Designing a minibinder against a Desulfofustis ferredoxin

The target is a ferredoxin from Desulfofustis, with this sequence: MSAFRSDGSGRSGTRRRLVVDVGACSRCGGCVELVPEIFRLRDDTGLIEIIDGAVLDEEAIAEAMKYCPEDCIYWEDE

The binder starts as: PPPHLRRLSPRHQRLVRRFFRMLAENLGMRYLLGVPVDEMSAAELLRLMDSVEREIRRSRSPYRRQARSHYRMQRRIIRDAAQ

Every structure and outcome here is a computed prediction, not an experimental measurement.

What happens with glutamine in place of the binder's Phe19, in helix 1, and valine in place of Ile77, in helix 4? Predicted affinity increases, and this becomes the baseline. Neither residue at 19 holds a steady contact, and valine packs against the target's Tyr67 as isoleucine did. The binder's Arg18 gains a hydrogen bond to the backbone of target Cys28, while its His12 loses one to target Glu63. Neither substitution can take the credit alone.

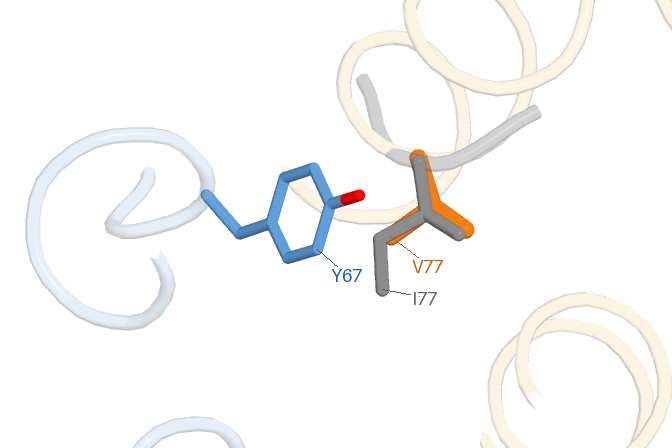
Valine in place of Ile77 beside target Tyr67, with the old side chain gray, the new one orange and target residues blue. Only one of the repeated predictions is pictured each time, with dashes for its possible hydrogen bonds; the text counts only contacts that most of the models share.

What about glutamate in place of Tyr31, in the binder's helix 2? The design is predicted to bind more tightly, so Glu31 joins the baseline. Neither side chain steadily touches the target, though the binder's Leu15 now packs against target Tyr67. Any benefit is presumably indirect.

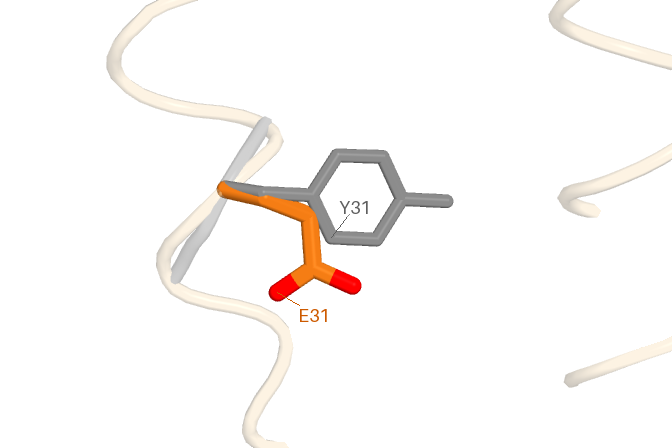
Glutamate in place of Tyr31, with the old binder overlaid on the new pose and no target residue near enough to draw.

Suppose we put alanine in place of the binder's Arg18 and lysine in place of Arg76? The pair is predicted to be neutral, and the baseline stays. Alanine only grazes target Cys28, giving up arginine's backbone hydrogen bond there, its packing on Gly29 and Glu33, and its salt bridge to Glu33. Lysine still packs on target Lys66 and Tyr67, but loses a hydrogen bond to the Lys66 backbone along with a close approach of like charges. Relief from that repulsion may offset the losses.

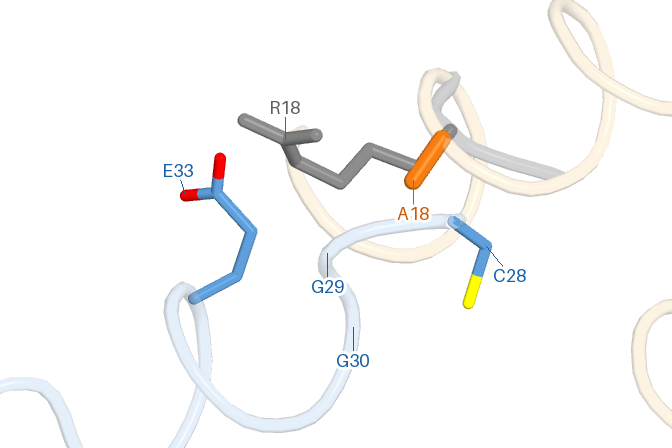
Alanine in place of Arg18, near target Cys28, Gly29, Gly30 and Glu33.

How does helix 4 take arginine in place of Gln66, asparagine in place of His70 and isoleucine in place of Gln74? Predicted affinity is about the same, and none is kept. The binder's His70 hydrogen-bonds to target Ser26 and packs on Cys28 and Pro69, whereas the smaller asparagine merely brushes Cys28. Arg66 and Ile74 find no steady partner. The pose shifts, and new contacts from the binder's His12 to target Glu63 and Tyr67 may compensate.

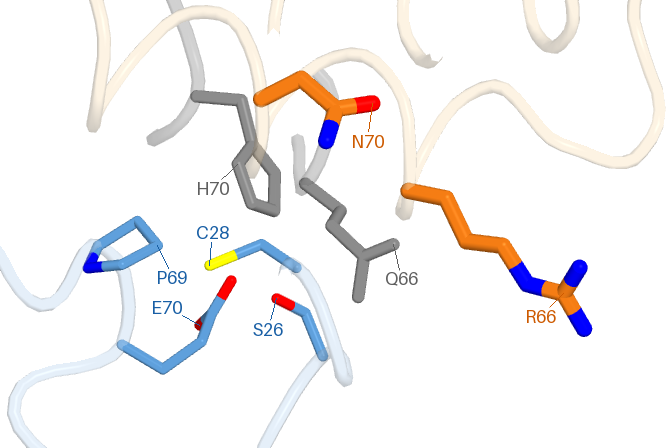
Asparagine in place of His70 and arginine in place of Gln66, near target Ser26, Cys28, Pro69 and Glu70.

Now, what of asparagine in place of the binder's Arg11, in helix 1, and tyrosine in place of His70? Predicted affinity decreases sharply, so we keep the baseline. Arg11 packs on target Leu34, hydrogen-bonds to its backbone and forms a salt bridge with Glu63. The short, neutral asparagine does none of this. Tyrosine keeps the packing on target Cys28 but loses Ser26 and Pro69, and the pose moves. Either loss could be responsible.

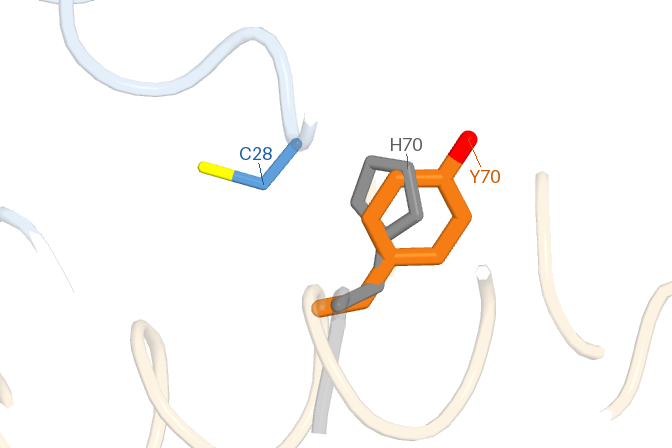
Tyrosine in place of His70 beside target Cys28, with the old binder overlaid on the new pose.

What does arginine in place of the binder's Gln66 do alone? It is predicted to be neutral and is not adopted. Glutamine skims target Ser26 and Glu70, while arginine packs on the first and forms a salt bridge with the second. Why no gain? Perhaps the bridge only repays the cost of shedding water and fixing a flexible side chain.

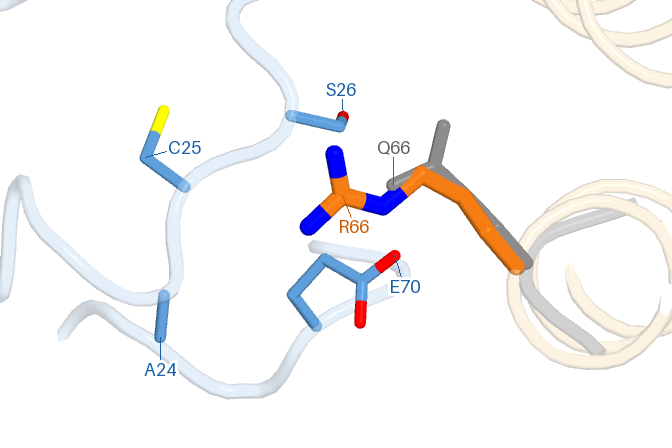
Arginine in place of Gln66, near target Ala24, Cys25, Ser26 and Glu70.

And if that substitution comes with arginine in place of Glu25, in the binder's helix 1, and asparagine in place of His70? The design is predicted to bind much more weakly and is set aside. Position 25 has no steady contact either way. Arg66 only grazes target Ser26 and Arg27, and Asn70 trades histidine's contacts for a hydrogen bond to the target's Cys28 backbone. In the shifted pose, the binder's Arg14 loses its salt bridge to target Glu33. Since Arg66 and Asn70 were tolerated together earlier, suspicion falls on Arg25 or the absence of Ile74.

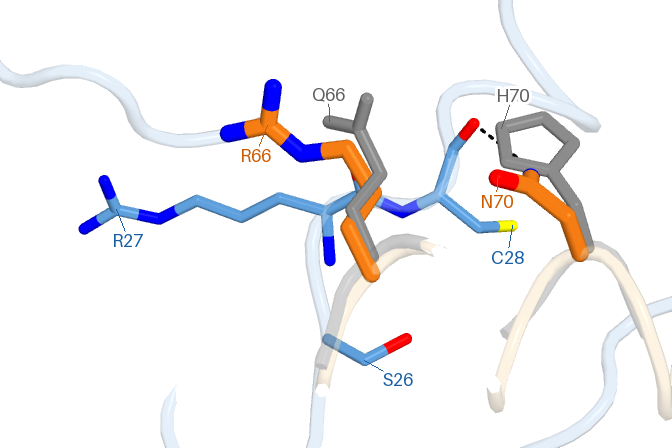
Asparagine in place of His70 and arginine in place of Gln66, near target Ser26, Arg27 and Cys28, with the old binder overlaid on the new pose.

What follows from glutamate in place of Leu5, in a binder loop, aspartate in place of Ser51, in helix 3, and again asparagine in place of His70? This round is expected to reduce affinity greatly, and the baseline stands. Positions 5 and 51 make no steady contact before or after. Asn70 barely reaches target Ser26 and Pro69, and the binder's Asp80 stops packing on target Tyr67. Losing histidine may hurt, but so may adding negative charge against an acidic target.

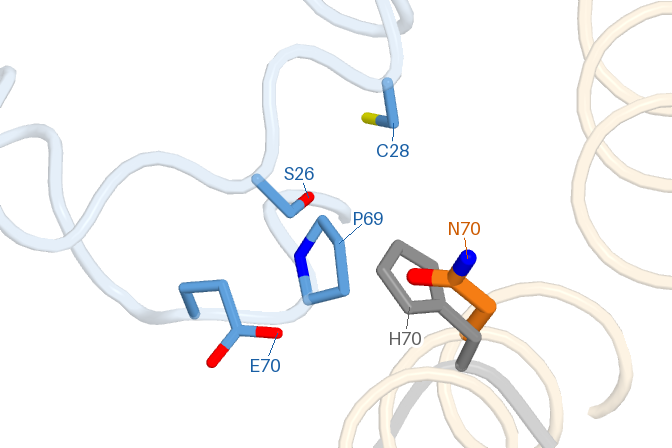
Asparagine in place of His70, near target Ser26, Cys28, Pro69 and Glu70.

How about tryptophan in place of Met73 and isoleucine in place of Asp80, both in the binder's helix 4? The pair is predicted to be strongly deleterious and is dropped. Methionine packs on target Lys66, Tyr67 and Pro69. Tryptophan leaves Lys66 and extends to Cys28, Gly30 and Leu34. Isoleucine packs on target Lys66 and Tyr67 but cannot replace aspartate's salt bridge and hydrogen bond to them. The pose shifts and the binder's Arg11 leaves target Leu34, so the bulky ring may be displacing helix 1.

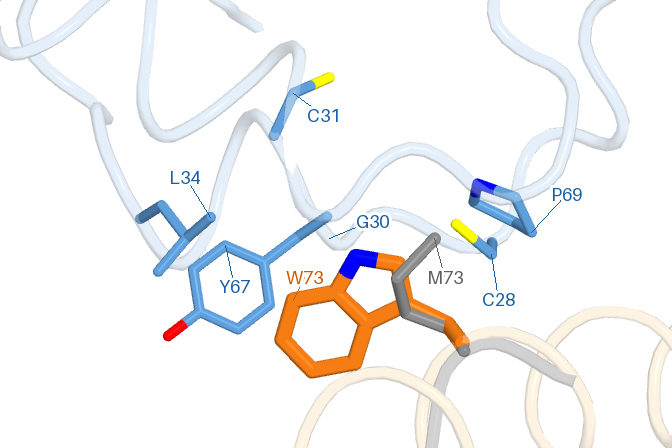
Tryptophan in place of Met73, near target Cys28, Gly30, Leu34, Tyr67 and Pro69, with the old binder overlaid on the new pose.

What if isoleucine returns in place of the binder's Val77? Predicted affinity decreases steeply, and valine stays. Both pack on target Tyr67, but with isoleucine the binder's Leu15 and Asp80 lose their packing on that ring, and its Met22 leaves target Ser26. One extra methylene may crowd the site, which suggests that valine helped in the first round.

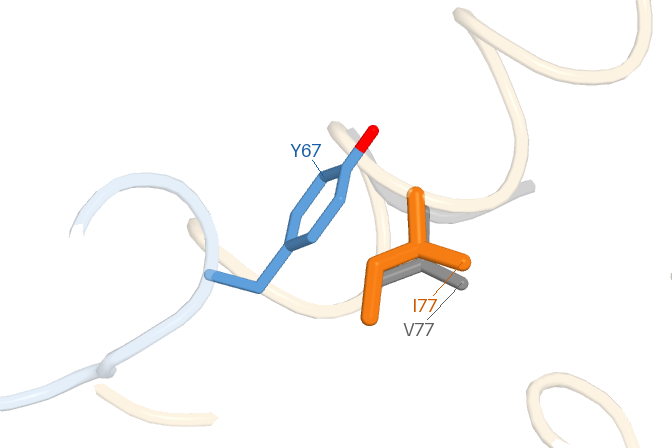
Isoleucine in place of Val77, beside target Tyr67.

What comes of glutamate in place of the binder's Gln19? It is far inferior by the score and is not kept. In the baseline, glutamine lightly touches target Cys28 and Pro69. The variant has no reliable pose to inspect, but a negative charge is plausibly unwelcome beside those uncharged residues.

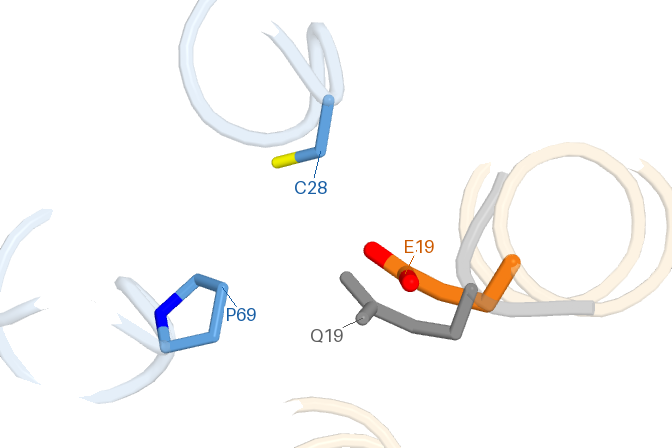
Glutamate in place of Gln19, near target Cys28 and Pro69.

Where do we land with arginine in place of the binder's Gln66, phenylalanine in place of His70 and arginine in place of Asp80? Binding is predicted to be much weaker, leaving the baseline unchanged. The complex cannot be modelled with confidence, so we reason from the old contacts. Phenylalanine cannot make histidine's hydrogen bond to target Ser26, and Arg80 would put a positive charge where aspartate paired with target Lys66.

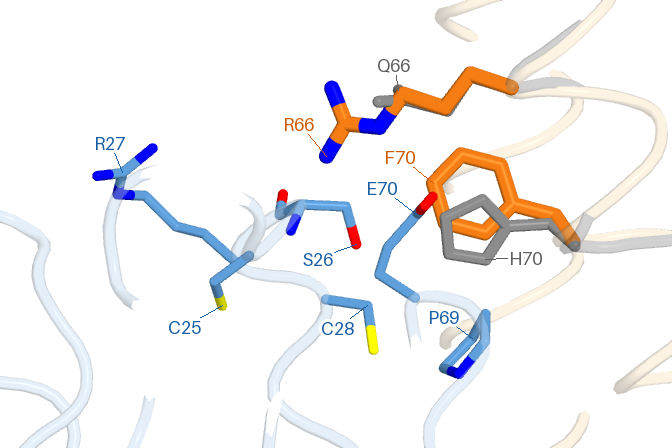
Phenylalanine in place of His70 and arginine in place of Gln66, near target Ser26, Cys28, Pro69 and Glu70, with the variant overlaid on the earlier pose.

What is the effect of tryptophan in place of the binder's Arg11? It is predicted to be highly deleterious, and arginine remains. No convincing pose emerges. Tryptophan offers bulk but no charge for target Glu63, and it may not fit against Leu34. Because this substitution stands alone, it supports the suspicion that Asn11 was costly too.

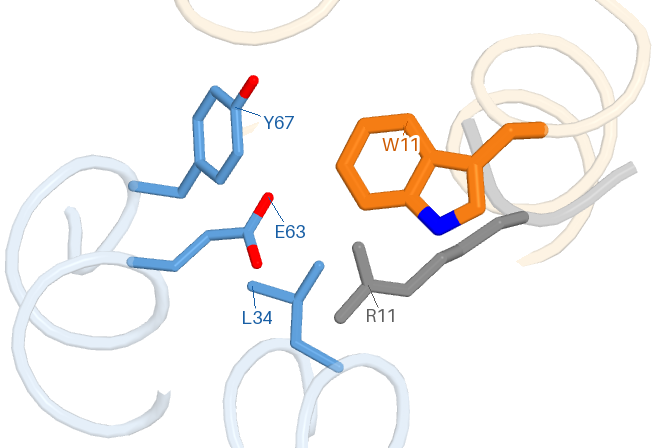
Tryptophan in place of Arg11, near target Leu34, Glu63 and Tyr67.

How does the binder fare with tyrosine in place of Arg21, in helix 1, and with asparagine in place of Gln66 and tryptophan in place of Arg72, in helix 4? Predicted affinity decreases, and none is retained. Positions 21 and 72 lack steady contacts before and after, and Asn66 just brushes target Glu70. The contacts explain little, though removing positive charge may weaken attraction to the acidic target.

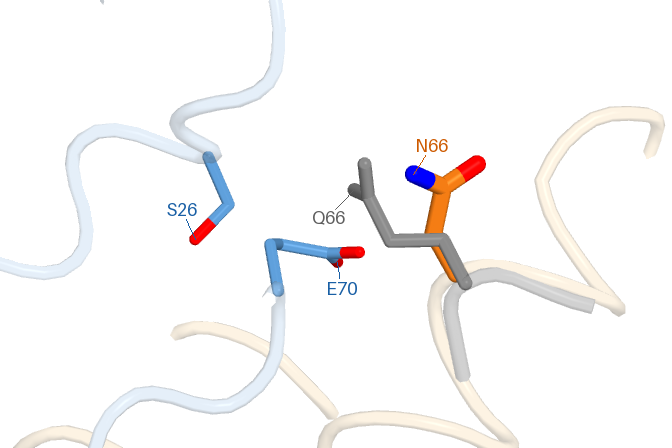
Asparagine in place of Gln66, near target Ser26 and Glu70.

What about alanine in place of Ser9, in a binder loop, with arginine in place of Gln66 and isoleucine in place of Gln74? The combination is expected to enhance affinity and becomes the baseline. Arg66 again packs on target Ser26 and pairs with Glu70, while positions 9 and 74 stay without steady contacts. The binder's His12 regains its hydrogen bond to target Glu63, its Arg18 packs on target Cys28, and its Ser69 on target Pro69. Arg66 alone was neutral, so its companions probably contribute indirectly.

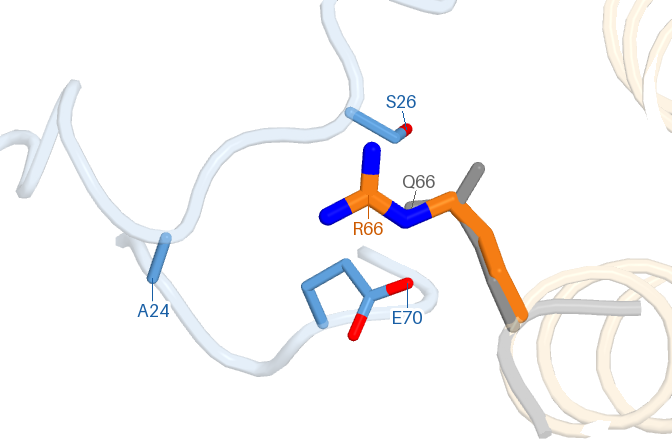
Arginine in place of Gln66, near target Ala24, Ser26 and Glu70.

And arginine in place of the binder's Glu25, glutamate in place of Arg30, in helix 2, and glycine in place of Tyr63, in a loop? The design is predicted to bind more weakly, so the baseline holds. None of these positions has a steady contact, yet the binder's Arg65 loses its salt bridge to target Glu70 and its Met73 leaves target Cys68. Glycine may loosen the loop leading into helix 4, though this round cannot single it out.

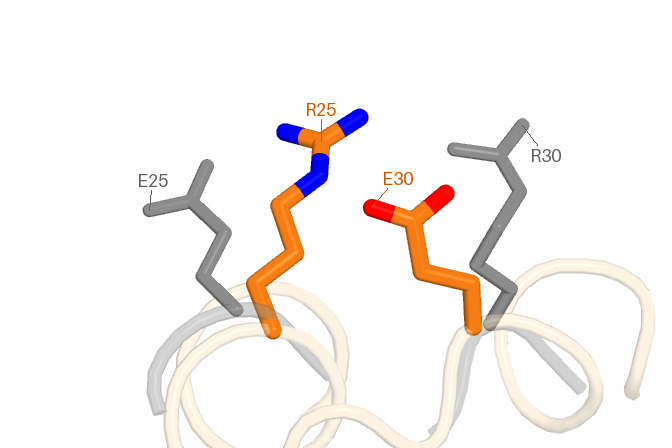
Arginine in place of Glu25 and glutamate in place of Arg30, with the old binder overlaid on the new pose and no target residue near enough to draw.

The best design carries Ala9, Gln19, Glu31, Arg66, Ile74 and Val77. It is predicted to bind far more tightly than the start, with a confidently modelled interface, and its sequence is: PPPHLRRLAPRHQRLVRRQFRMLAENLGMRELLGVPVDEMSAAELLRLMDSVEREIRRSRSPYRRRARSHYRMIRRVIRDAAQ

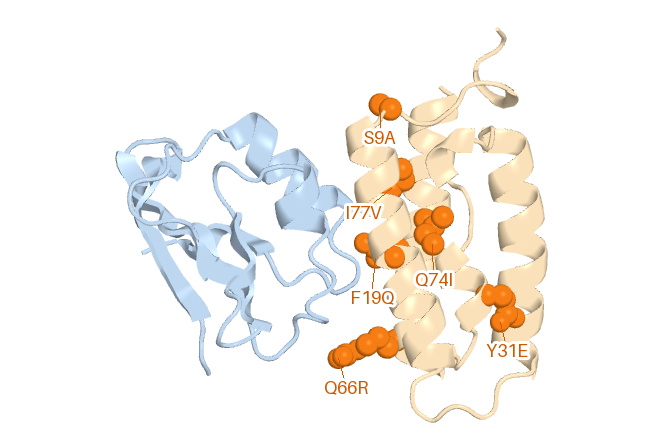
The whole final complex, with the target pale blue, the binder pale orange and side chains that differ from the start as orange spheres.

So what does this target want? The predictions favor helices 1 and 4 presenting positive side chains to its glutamates: the binder's Arg11 to Glu63, Arg14 and Arg18 to Glu33, and Arg65 and Arg66 to Glu70. Arg11 has the strongest support, while the bridges from Arg18 and Arg66 seem less decisive. Around target Tyr67, they favor modest hydrophobic side chains at binder positions 15, 73 and 77, especially valine at 77, with Asp80 hydrogen-bonding to that tyrosine and pairing with target Lys66. Near target Ser26, Cys28 and Pro69, they favor a neutral residue at binder position 19 and histidine at 70, although asparagine was tolerated there once.

The predictions argue against tryptophan at binder position 11, glutamate at 19 and isoleucine at 77. Less firmly, since these came with other substitutions, they discourage larger rings at 70 and 73, replacing Asp80, and arginine at 25. They also reward attention to positions without a target contact, as the binder's Glu31 shows.